# Fitting a helical minibinder to a C2 domain

The binder covered a face of β-strands on its target, a C2 domain-containing protein from Chlorophyta. Aromatic and aliphatic side chains lay among polar and charged ones on this surface, and a short helix near the target's C-terminus offered a further hydrophobic patch.

Target sequence: MTDLKKLGSGPHELRVEVNCCNVKKIDLKFYGIEKPTCKVVLTYKDQKYESATLPGLDPTWEEEFVFCVDDYENDKVSAVFYMGDQKLGDEQHFALNKLLRGKQTFKGLIVPGGKADFMFTALNFGEEKAEEENDAFMDFL

Starting binder, 93 residues: SPLLKVPPGEEPNYDALAAEVLRVVIRKIKEKGLGTKLTKKQMIDVAWDVGEELAKEFKKANPNVSEKDLQAIEREFSEPAMKQIRRLMAALN

Folding the sequences together gives this model.
Amino acid sequence: MTDLKKLGSGPHELRVEVNCCNVKKIDLKFYGIEKPTCKVVLTYKDQKYESATLPGLDPTWEEEFVFCVDDYENDKVSAVFYMGDQKLGDEQHFALNKLLRGKQTFKGLIVPGGKADFMFTALNFGEEKAEEENDAFMDFL
Amino acid sequence: SPLLKVPPGEEPNYDALAAEVLRVVIRKIKEKGLGTKLTKKQMIDVAWDVGEELAKEFKKANPNVSEKDLQAIEREFSEPAMKQIRRLMAALN
Repeated sequence: MTDLKKLGSGPHELRVEVNCCNVKKIDLKFYGIEKPTCKVVLTYKDQKYESATLPGLDPTWEEEFVFCVDDYENDKVSAVFYMGDQKLGDEQHFALNKLLRGKQTFKGLIVPGGKADFMFTALNFGEEKAEEENDAFMDFL
Repeated sequence: SPLLKVPPGEEPNYDALAAEVLRVVIRKIKEKGLGTKLTKKQMIDVAWDVGEELAKEFKKANPNVSEKDLQAIEREFSEPAMKQIRRLMAALN
């Protein structure tokens, strides 16, 4: 039975911002790469988005994709990093069931030589938790 | 940090580590020579460096952790690191 607190009034959409990566620690010689490029591919069921292929080891994409989500309790978004035609690292899966409704959540894709950054925002689904857990931060300022 | 030592198969209490995460954030900002107003890319870079450092400290506290689990822990630390960075930037600006 679907948790009524997670049902919204609009379509269940996941906004994914693909911001940047830094893979400067990669061993280019081991991978046989002379002119590195970076691309990420995100998949949810039959929905697939690819970032631009940008040159270098730390490009900035600043791209946004929107997935239509139905079973957010059990479904995951998959992400794969490519340098040229080579897949770097394993496909990684990001669960959706703990996302906070309407809040950006930082998600990192870890690959050989570095990381790529995603921001996930659950639109019209997700938990209704307050950010009162952050009050301890103010005690240190 | 004693808060980093956990029983096998368990994760750190990230909420209890908030103060340590913030201290590492501040140190990384200073080490990188950054001011009090970071670009989005600079915040992301700091979050990754904080996550990497905390994962190394986690490994020291839990030497039998698998490499797969350590990578997952490193990824998990980056999220609270970004949270503390955003709060710090809001407080400073």

The binder's second and third helices lay against the strands, with its I44, A47, W48, S78 and M82 gathered around target F106. Binder K40, E74 and E79 formed salt bridges with target E17, K115 and K107, respectively. All structures and binding outcomes described here were computed, and none was measured. Each round applied mutations to the baseline, meaning the best design up to that point.

## Round 1: E74I and R86A

Together, E74I and R86A were predicted to be harmful, and the starting design remained the baseline. In the binder's third helix, E74 had paired with target K115 and touched I110, while R86 had hydrogen-bonded to target Q104 and rested against M119. Neither replacement could supply those polar interactions. The variant could not be placed reliably on the target, leaving the responsible mutation unclear.

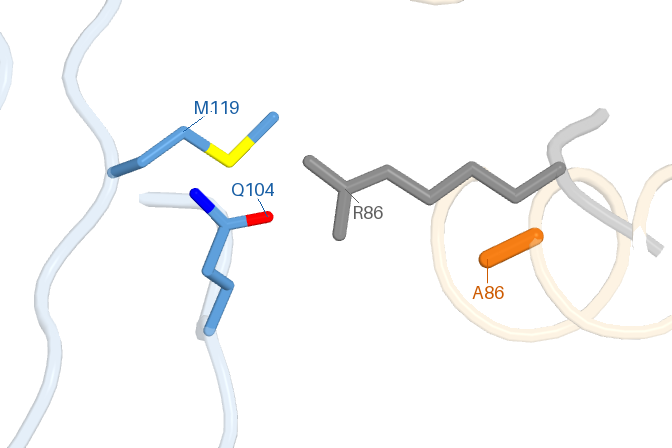
R86A is shown near target Q104 and M119, with the old side chain gray, the new one orange and target residues blue. Dashes in these pictures mark polar contacts in a single prediction; a bond that most other predictions lack is treated as absent in the text.

## Round 2: R75A and S78A

R75A with S78A was predicted to be very helpful, and both entered the baseline. In the third helix, A75 gave up arginine's hydrogen bond to target Q92 and its contact with F94, but still met G108 and I110. Binder A78 stayed against target F106, and binder K68 gained a salt bridge to target D90. Smaller, nonpolar side chains may have seated the helix more comfortably on this hydrophobic surface, although neither mutation was tested alone.

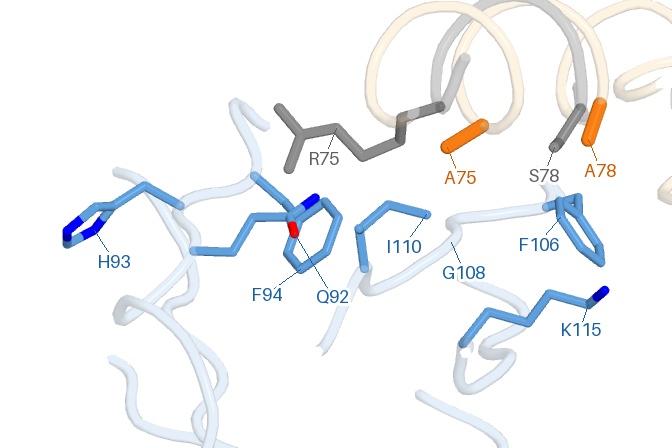
R75A and S78A appear with target Q92, F94, F106, G108 and I110.

## Round 3: E20D and A47I

The prediction for E20D and A47I was strongly harmful, so neither was kept. In the baseline, neither E20 in the first helix nor A47 in the second had touched the target consistently. The variant had no dependable binding position, and the contacts did not explain why.

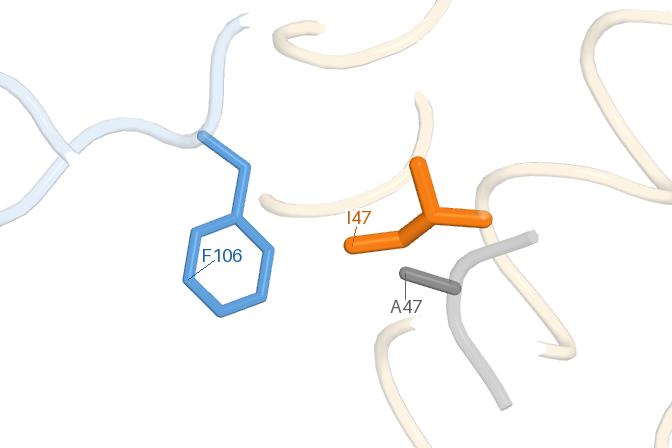
A47I is drawn beside target F106.

## Round 4: A47I, K56E and A61L

Combining A47I, K56E and A61L in the second helix was predicted to be very harmful, and the baseline stood. Binder I47 reached target F106, while E56 and L61 made no lasting contact. The binder shifted, separating its W48 from target I110 and its I26 from target F140. The branched isoleucine may have acted as a wedge, gaining its contact at the expense of others.

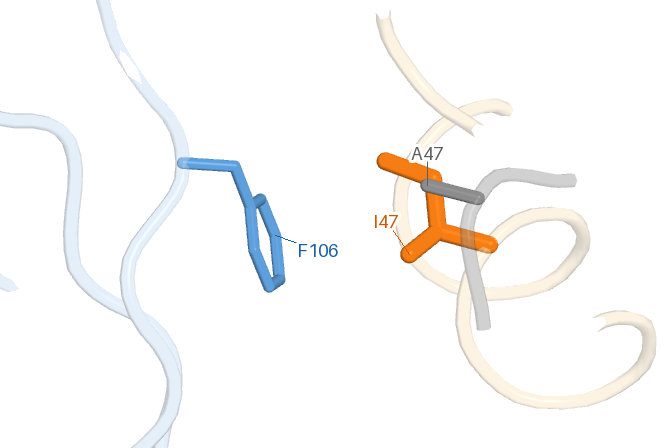
The view shows A47I and target F106.

## Round 5: L3S, K41E and W48K

L3S, K41E and W48K were predicted to be severely harmful and were discarded. Binder L3 had lain in a loop off the interface, and K41 had only grazed target C20. In contrast, W48 in the second helix had covered target F106, G108, I110 and K115 and hydrogen-bonded to D117. No reliable complex emerged, plausibly because a slender, charged lysine could not replace the broad indole ring.

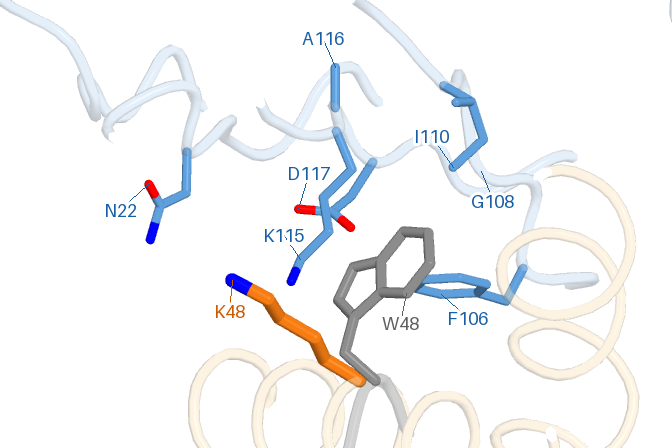
W48K is shown near target F106, I110, K115 and D117, with the variant laid onto the earlier design's pose.

## Round 6: A19E, R23A and L88F

A harmful effect was predicted for A19E, R23A and L88F, which were not retained. The first-helix mutations removed faint contacts around target A136. In the third helix, L88 had nestled against target F137, whereas F88 merely brushed F137 and L141. Binder A91 also lost target F137, suggesting that the rigid ring fitted this patch less well than leucine.

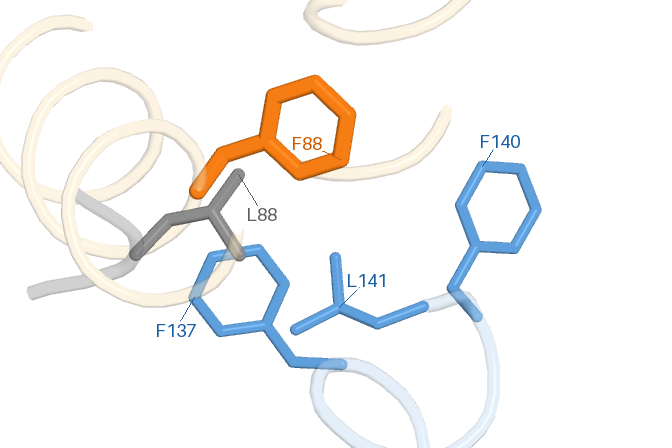
L88F appears alongside target F137, F140 and L141.

## Round 7: R23A, K40R and L88K

The set R23A, K40R and L88K was predicted to be harmful, leaving the baseline unchanged. In the second helix, R40 preserved lysine's bonds to target E17 and N19 but lacked its salt bridge to E62. Binder K88 met target L141 instead of F137, and binder I26 and A91 lost their hold on the target's helix. A charge beside that hydrophobic patch may have been costly, though the other mutations could have contributed.

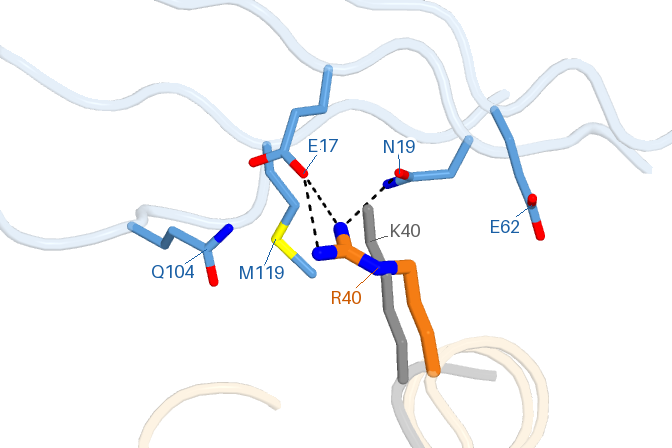
K40R is drawn with target E17, N19 and E62.

## Round 8: N13D, P80A and R87K

N13D, P80A and R87K were predicted to be harmless but offered no clear gain, so they were not adopted. Binder positions 13 and 80 had no stable target contact before or after. In the third helix, K87 lost arginine's hydrogen bond to the backbone of target E132 but still lay against F137. The hydrocarbon stretch common to both side chains may have been sufficient.

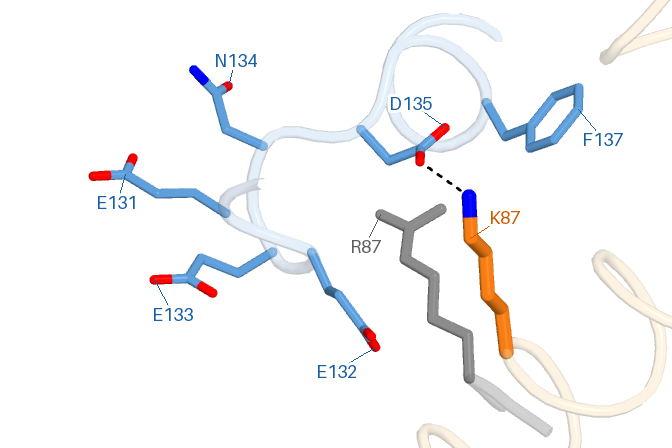
R87K is shown beside target E132, N134 and F137.

## Round 9: I26T, Q71Y and R87M

Introducing I26T, Q71Y and R87M was predicted to be harmful, and none was carried forward. The smaller, more polar T26 in the first helix lost target F140. Binder M87 lost target E132 and F137 and only skimmed N134, while binder Y71 kept glutamine's contact with target I110. A looser grip on the target's terminal helix was therefore a plausible cause.

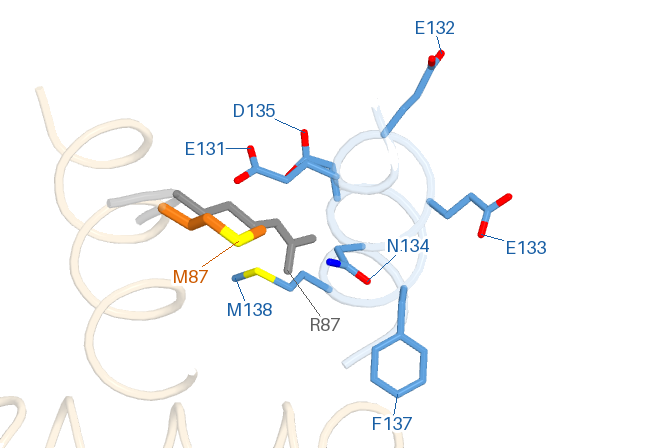
R87M appears with target E132, N134 and F137.

## Round 10: A19H, W48K and Q71L

With A19H, W48K and Q71L, the predicted effect was very harmful, and the baseline stayed. Binder A19 had lightly touched target N134 and A136, and binder Q71 had leaned on target I110. The variant's placement was too uncertain to assign new contacts. As in round 5, suspicion fell on removing the tryptophan from the surface around target F106, although W48K was never isolated.

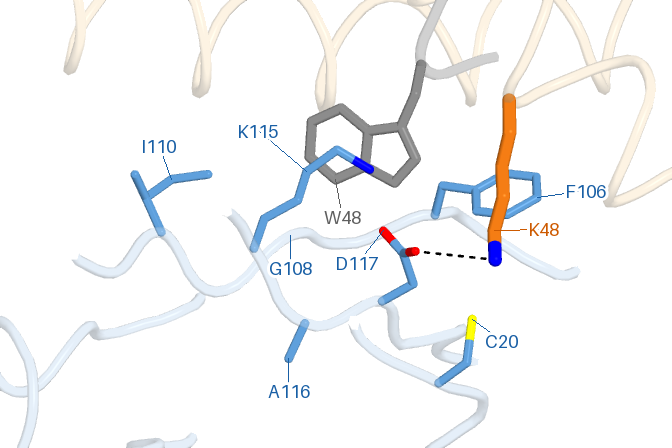
W48K is drawn among target F106, G108, I110, K115 and D117.

## Round 11: A75Q, M82Y and R86A

A75Q, M82Y and R86A, all in the third helix, were predicted to be helpful and became part of the baseline. Binder Q75 hydrogen-bonded to target Q92 and to the backbone of G108 and I110. An amide can both donate and accept hydrogen bonds, which probably suited those exposed groups. Binder Y82 retained methionine's contacts with target F106 and M119, now with an aromatic side chain. A86 lost target Q104, a loss evidently tolerable in this combination.

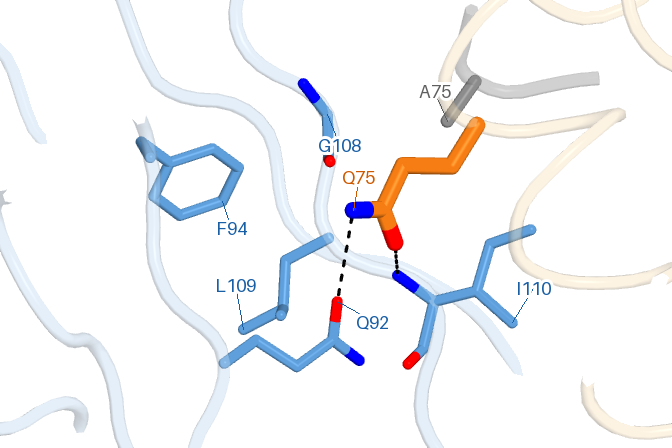
A75Q is shown with target Q92, G108, L109 and I110.

## Round 12: A19D and Y82M

Pairing A19D with the reversion Y82M was predicted to be strongly harmful, and both were dropped. Binder position 19 made no steady contact either way. Binder M82 still met target F106 but exchanged M119 for F140 as the binder moved, and binder L22 lost target F137. Tyrosine may have steadied this baseline better than flexible methionine, though the added negative charge could also have mattered.

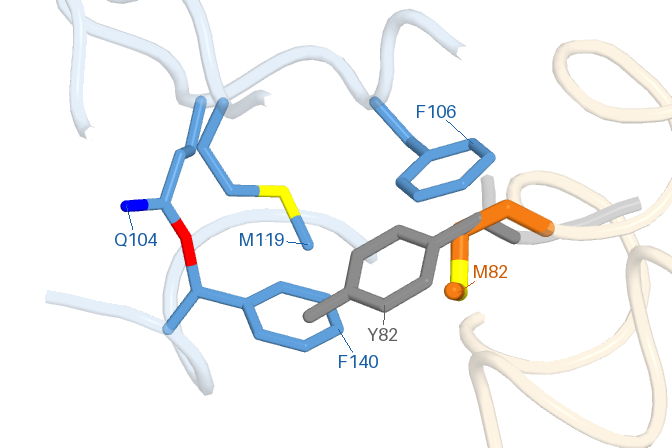
Y82M appears near target F106, M119 and F140.

## Round 13: A78V and E79W

The neighbouring mutations A78V and E79W were predicted to be very harmful and were set aside. Binder V78 remained against target F106, but W79 lost glutamate's salt bridge to target K107 and lay on Q104, F106 and M119. The whole binder adopted a different pose, suggesting that the earlier arrangement could not accommodate the extra bulk on the third helix.

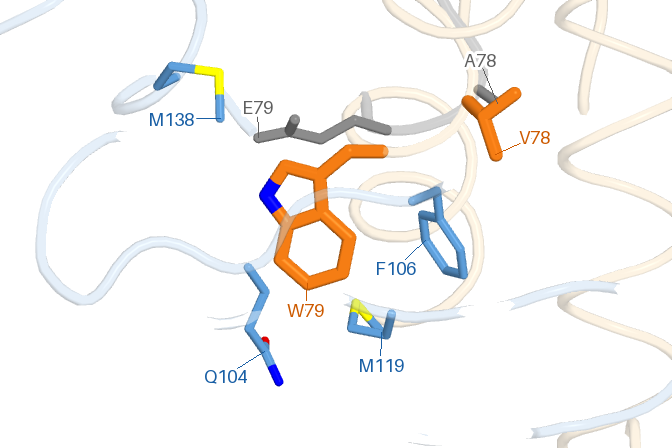
E79W and A78V are shown near target Q104, F106 and M119, with the old binder laid onto the new pose.

## Round 14: A19P, P80A and K83I

A helpful effect was predicted for A19P, P80A and K83I, and all joined the baseline. Binder P19 and A80 made no persistent contact, and I83 only grazed target T105. Elsewhere, binder E74 gained a salt bridge to target K115, while binder K68 lost its bridge to target D90. These contacts did not clearly explain the gain. Removing proline might have regularized the third helix, but P80A had brought no evident benefit in round 8.

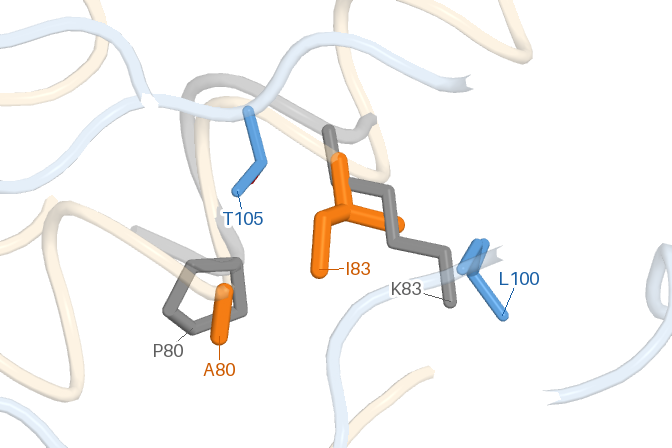
K83I and P80A are drawn with target L100 and T105.

## Round 15: E74A and A91T

E74A and A91T were predicted to be severely harmful, so the baseline held. At the end of the third helix, T91 maintained contact with target F137. Binder A74, however, lost both the salt bridge to target K115 and the contact with I110, and neighbouring Q75 rearranged along the target strand. Glutamate's length and charge may have helped align this part of the helix.

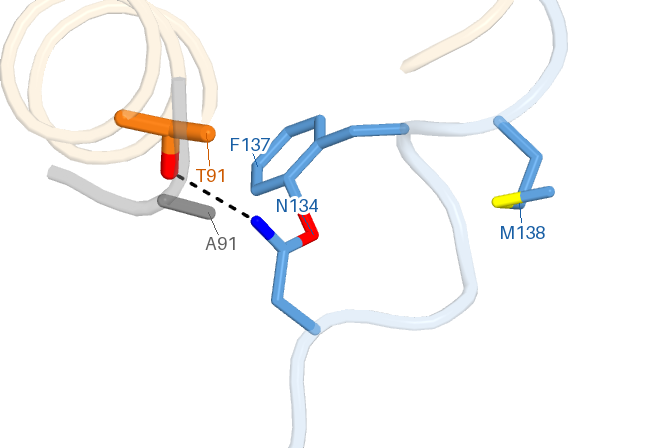
A91T is shown beside target N134, F137 and M138.

## Round 16: W48T, Y82N and A91Y

For W48T, Y82N and A91Y, the prediction was strongly harmful, and none was kept. Binder W48 and Y82 had both lain against target F106, while A91 had touched target F137. No trustworthy binding arrangement was found. Exchanging large aromatic side chains for small polar ones probably stripped away much of the interface's hydrophobic centre.

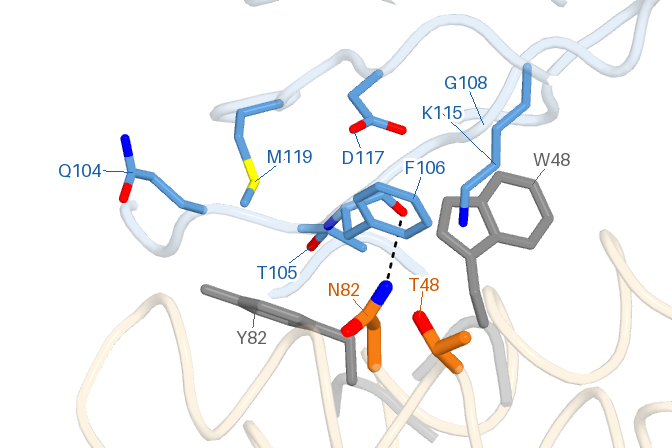
W48T and Y82N appear with target F106, K115, D117 and M119.

## Round 17: Q75T and E79S

Q75T together with E79S was predicted to be harmless, leaving binding about the same and the baseline in place. Binder T75 still hydrogen-bonded to target Q92 and touched G108 and I110. Binder S79 traded the salt bridge with target K107 for a hydrogen bond to the backbone of target F106. Meanwhile, binder E76 paired with target K107 and binder D15 with target K98, perhaps compensating for that trade and for the loss of E74's bridge to target K115.

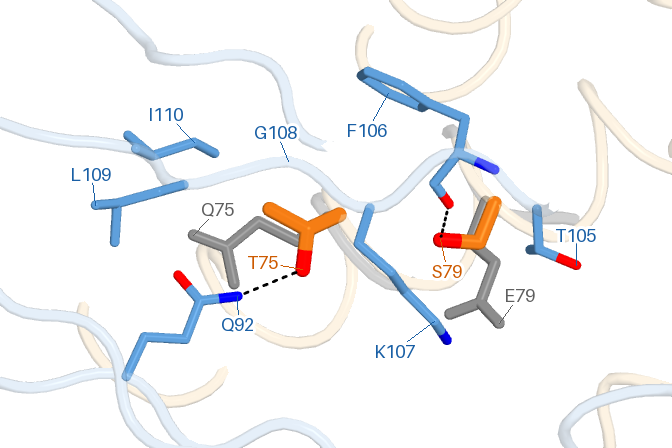
Q75T and E79S are drawn near target Q92, F106, K107 and I110.

## Round 18: K68R, Y82L and L92F

The combination K68R, Y82L and L92F was predicted to be very harmful and was discarded. Binder L82 kept target F106 but left T105 and M119 for F137 and L141. The binder shifted, and its L22, I26 and F92 lacked the earlier contacts with the target's C-terminal patch. R68 lost only a faint contact with target D90. The resemblance to round 12 suggested that tyrosine held the third helix on the strands better than an aliphatic side chain.

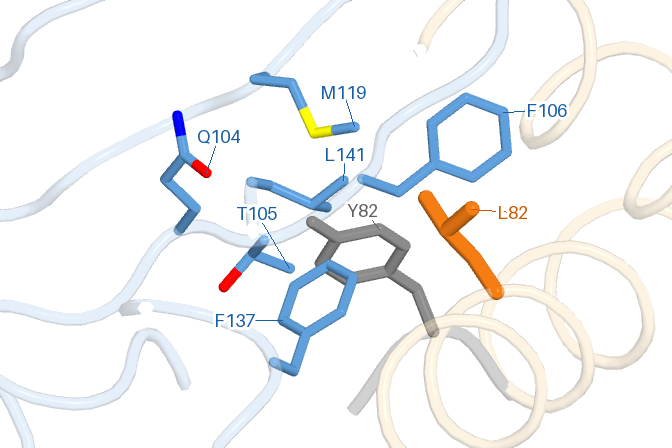
Y82L is shown among target T105, F106, M119, F137 and L141.

## Round 19: E74D and A78L

E74D with A78L was predicted to be strongly harmful, and neither was adopted. Binder D74 kept its charge but, being a methylene shorter, no longer reached target K115 or I110. Binder L78 still touched target F106, while Q71 and Q75 lost packing along the same target strand. Insufficient reach at position 74, crowding at position 78, or both could have been responsible.

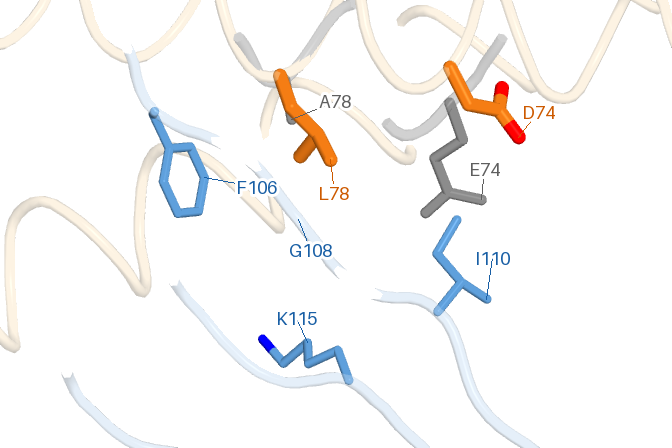
A78L and E74D appear beside target F106, G108, I110 and K115.

## The resulting design

The best design was the baseline established in round 14. It carried A19P, R75Q, S78A, P80A, M82Y, K83I and R86A relative to the start, and was predicted to bind far better, with a confidently modelled interface.

Final binder sequence: SPLLKVPPGEEPNYDALAPEVLRVVIRKIKEKGLGTKLTKKQMIDVAWDVGEELAKEFKKANPNVSEKDLQAIEQEFAEAAYIQIARLMAALN

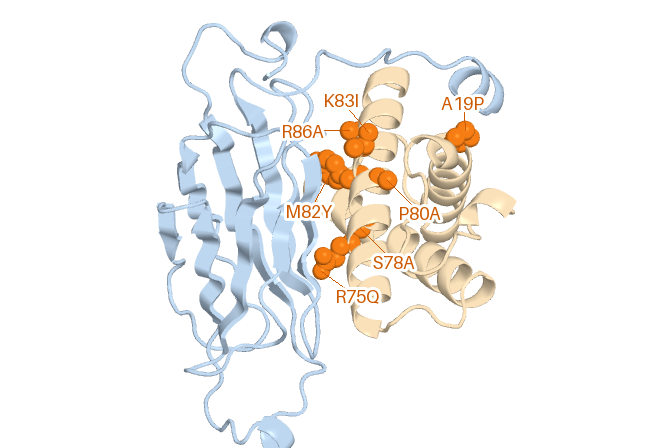
The whole final complex is shown with the target pale blue, the binder pale orange and side chains differing from the start as orange spheres.

## What this target wanted from a binder

The predictions favored a hydrophobic cluster around target F106, made of binder I44, the aromatic W48 and Y82, and a small alanine at position 78. Beside it, they favored a full-length glutamate at binder position 74, reaching target I110 and K115, and a neutral hydrogen-bonding residue at 75, where glutamine served and threonine was tolerated. Binder K40 and E79 complemented target E17 and K107, although E79 appeared replaceable. Nonpolar binder residues L22, I26, L88, A91 and L92 covered the patch formed by target F137, F140 and L141.

Because mutations were always tested in groups, the preferences at single positions remained inferences. The predictions disfavored designs that removed the aromatic ring at binder position 48 or 82, put bulkier side chains at 47 or 78, shortened or neutralized E74, or disturbed the nonpolar contacts at 26 and 88.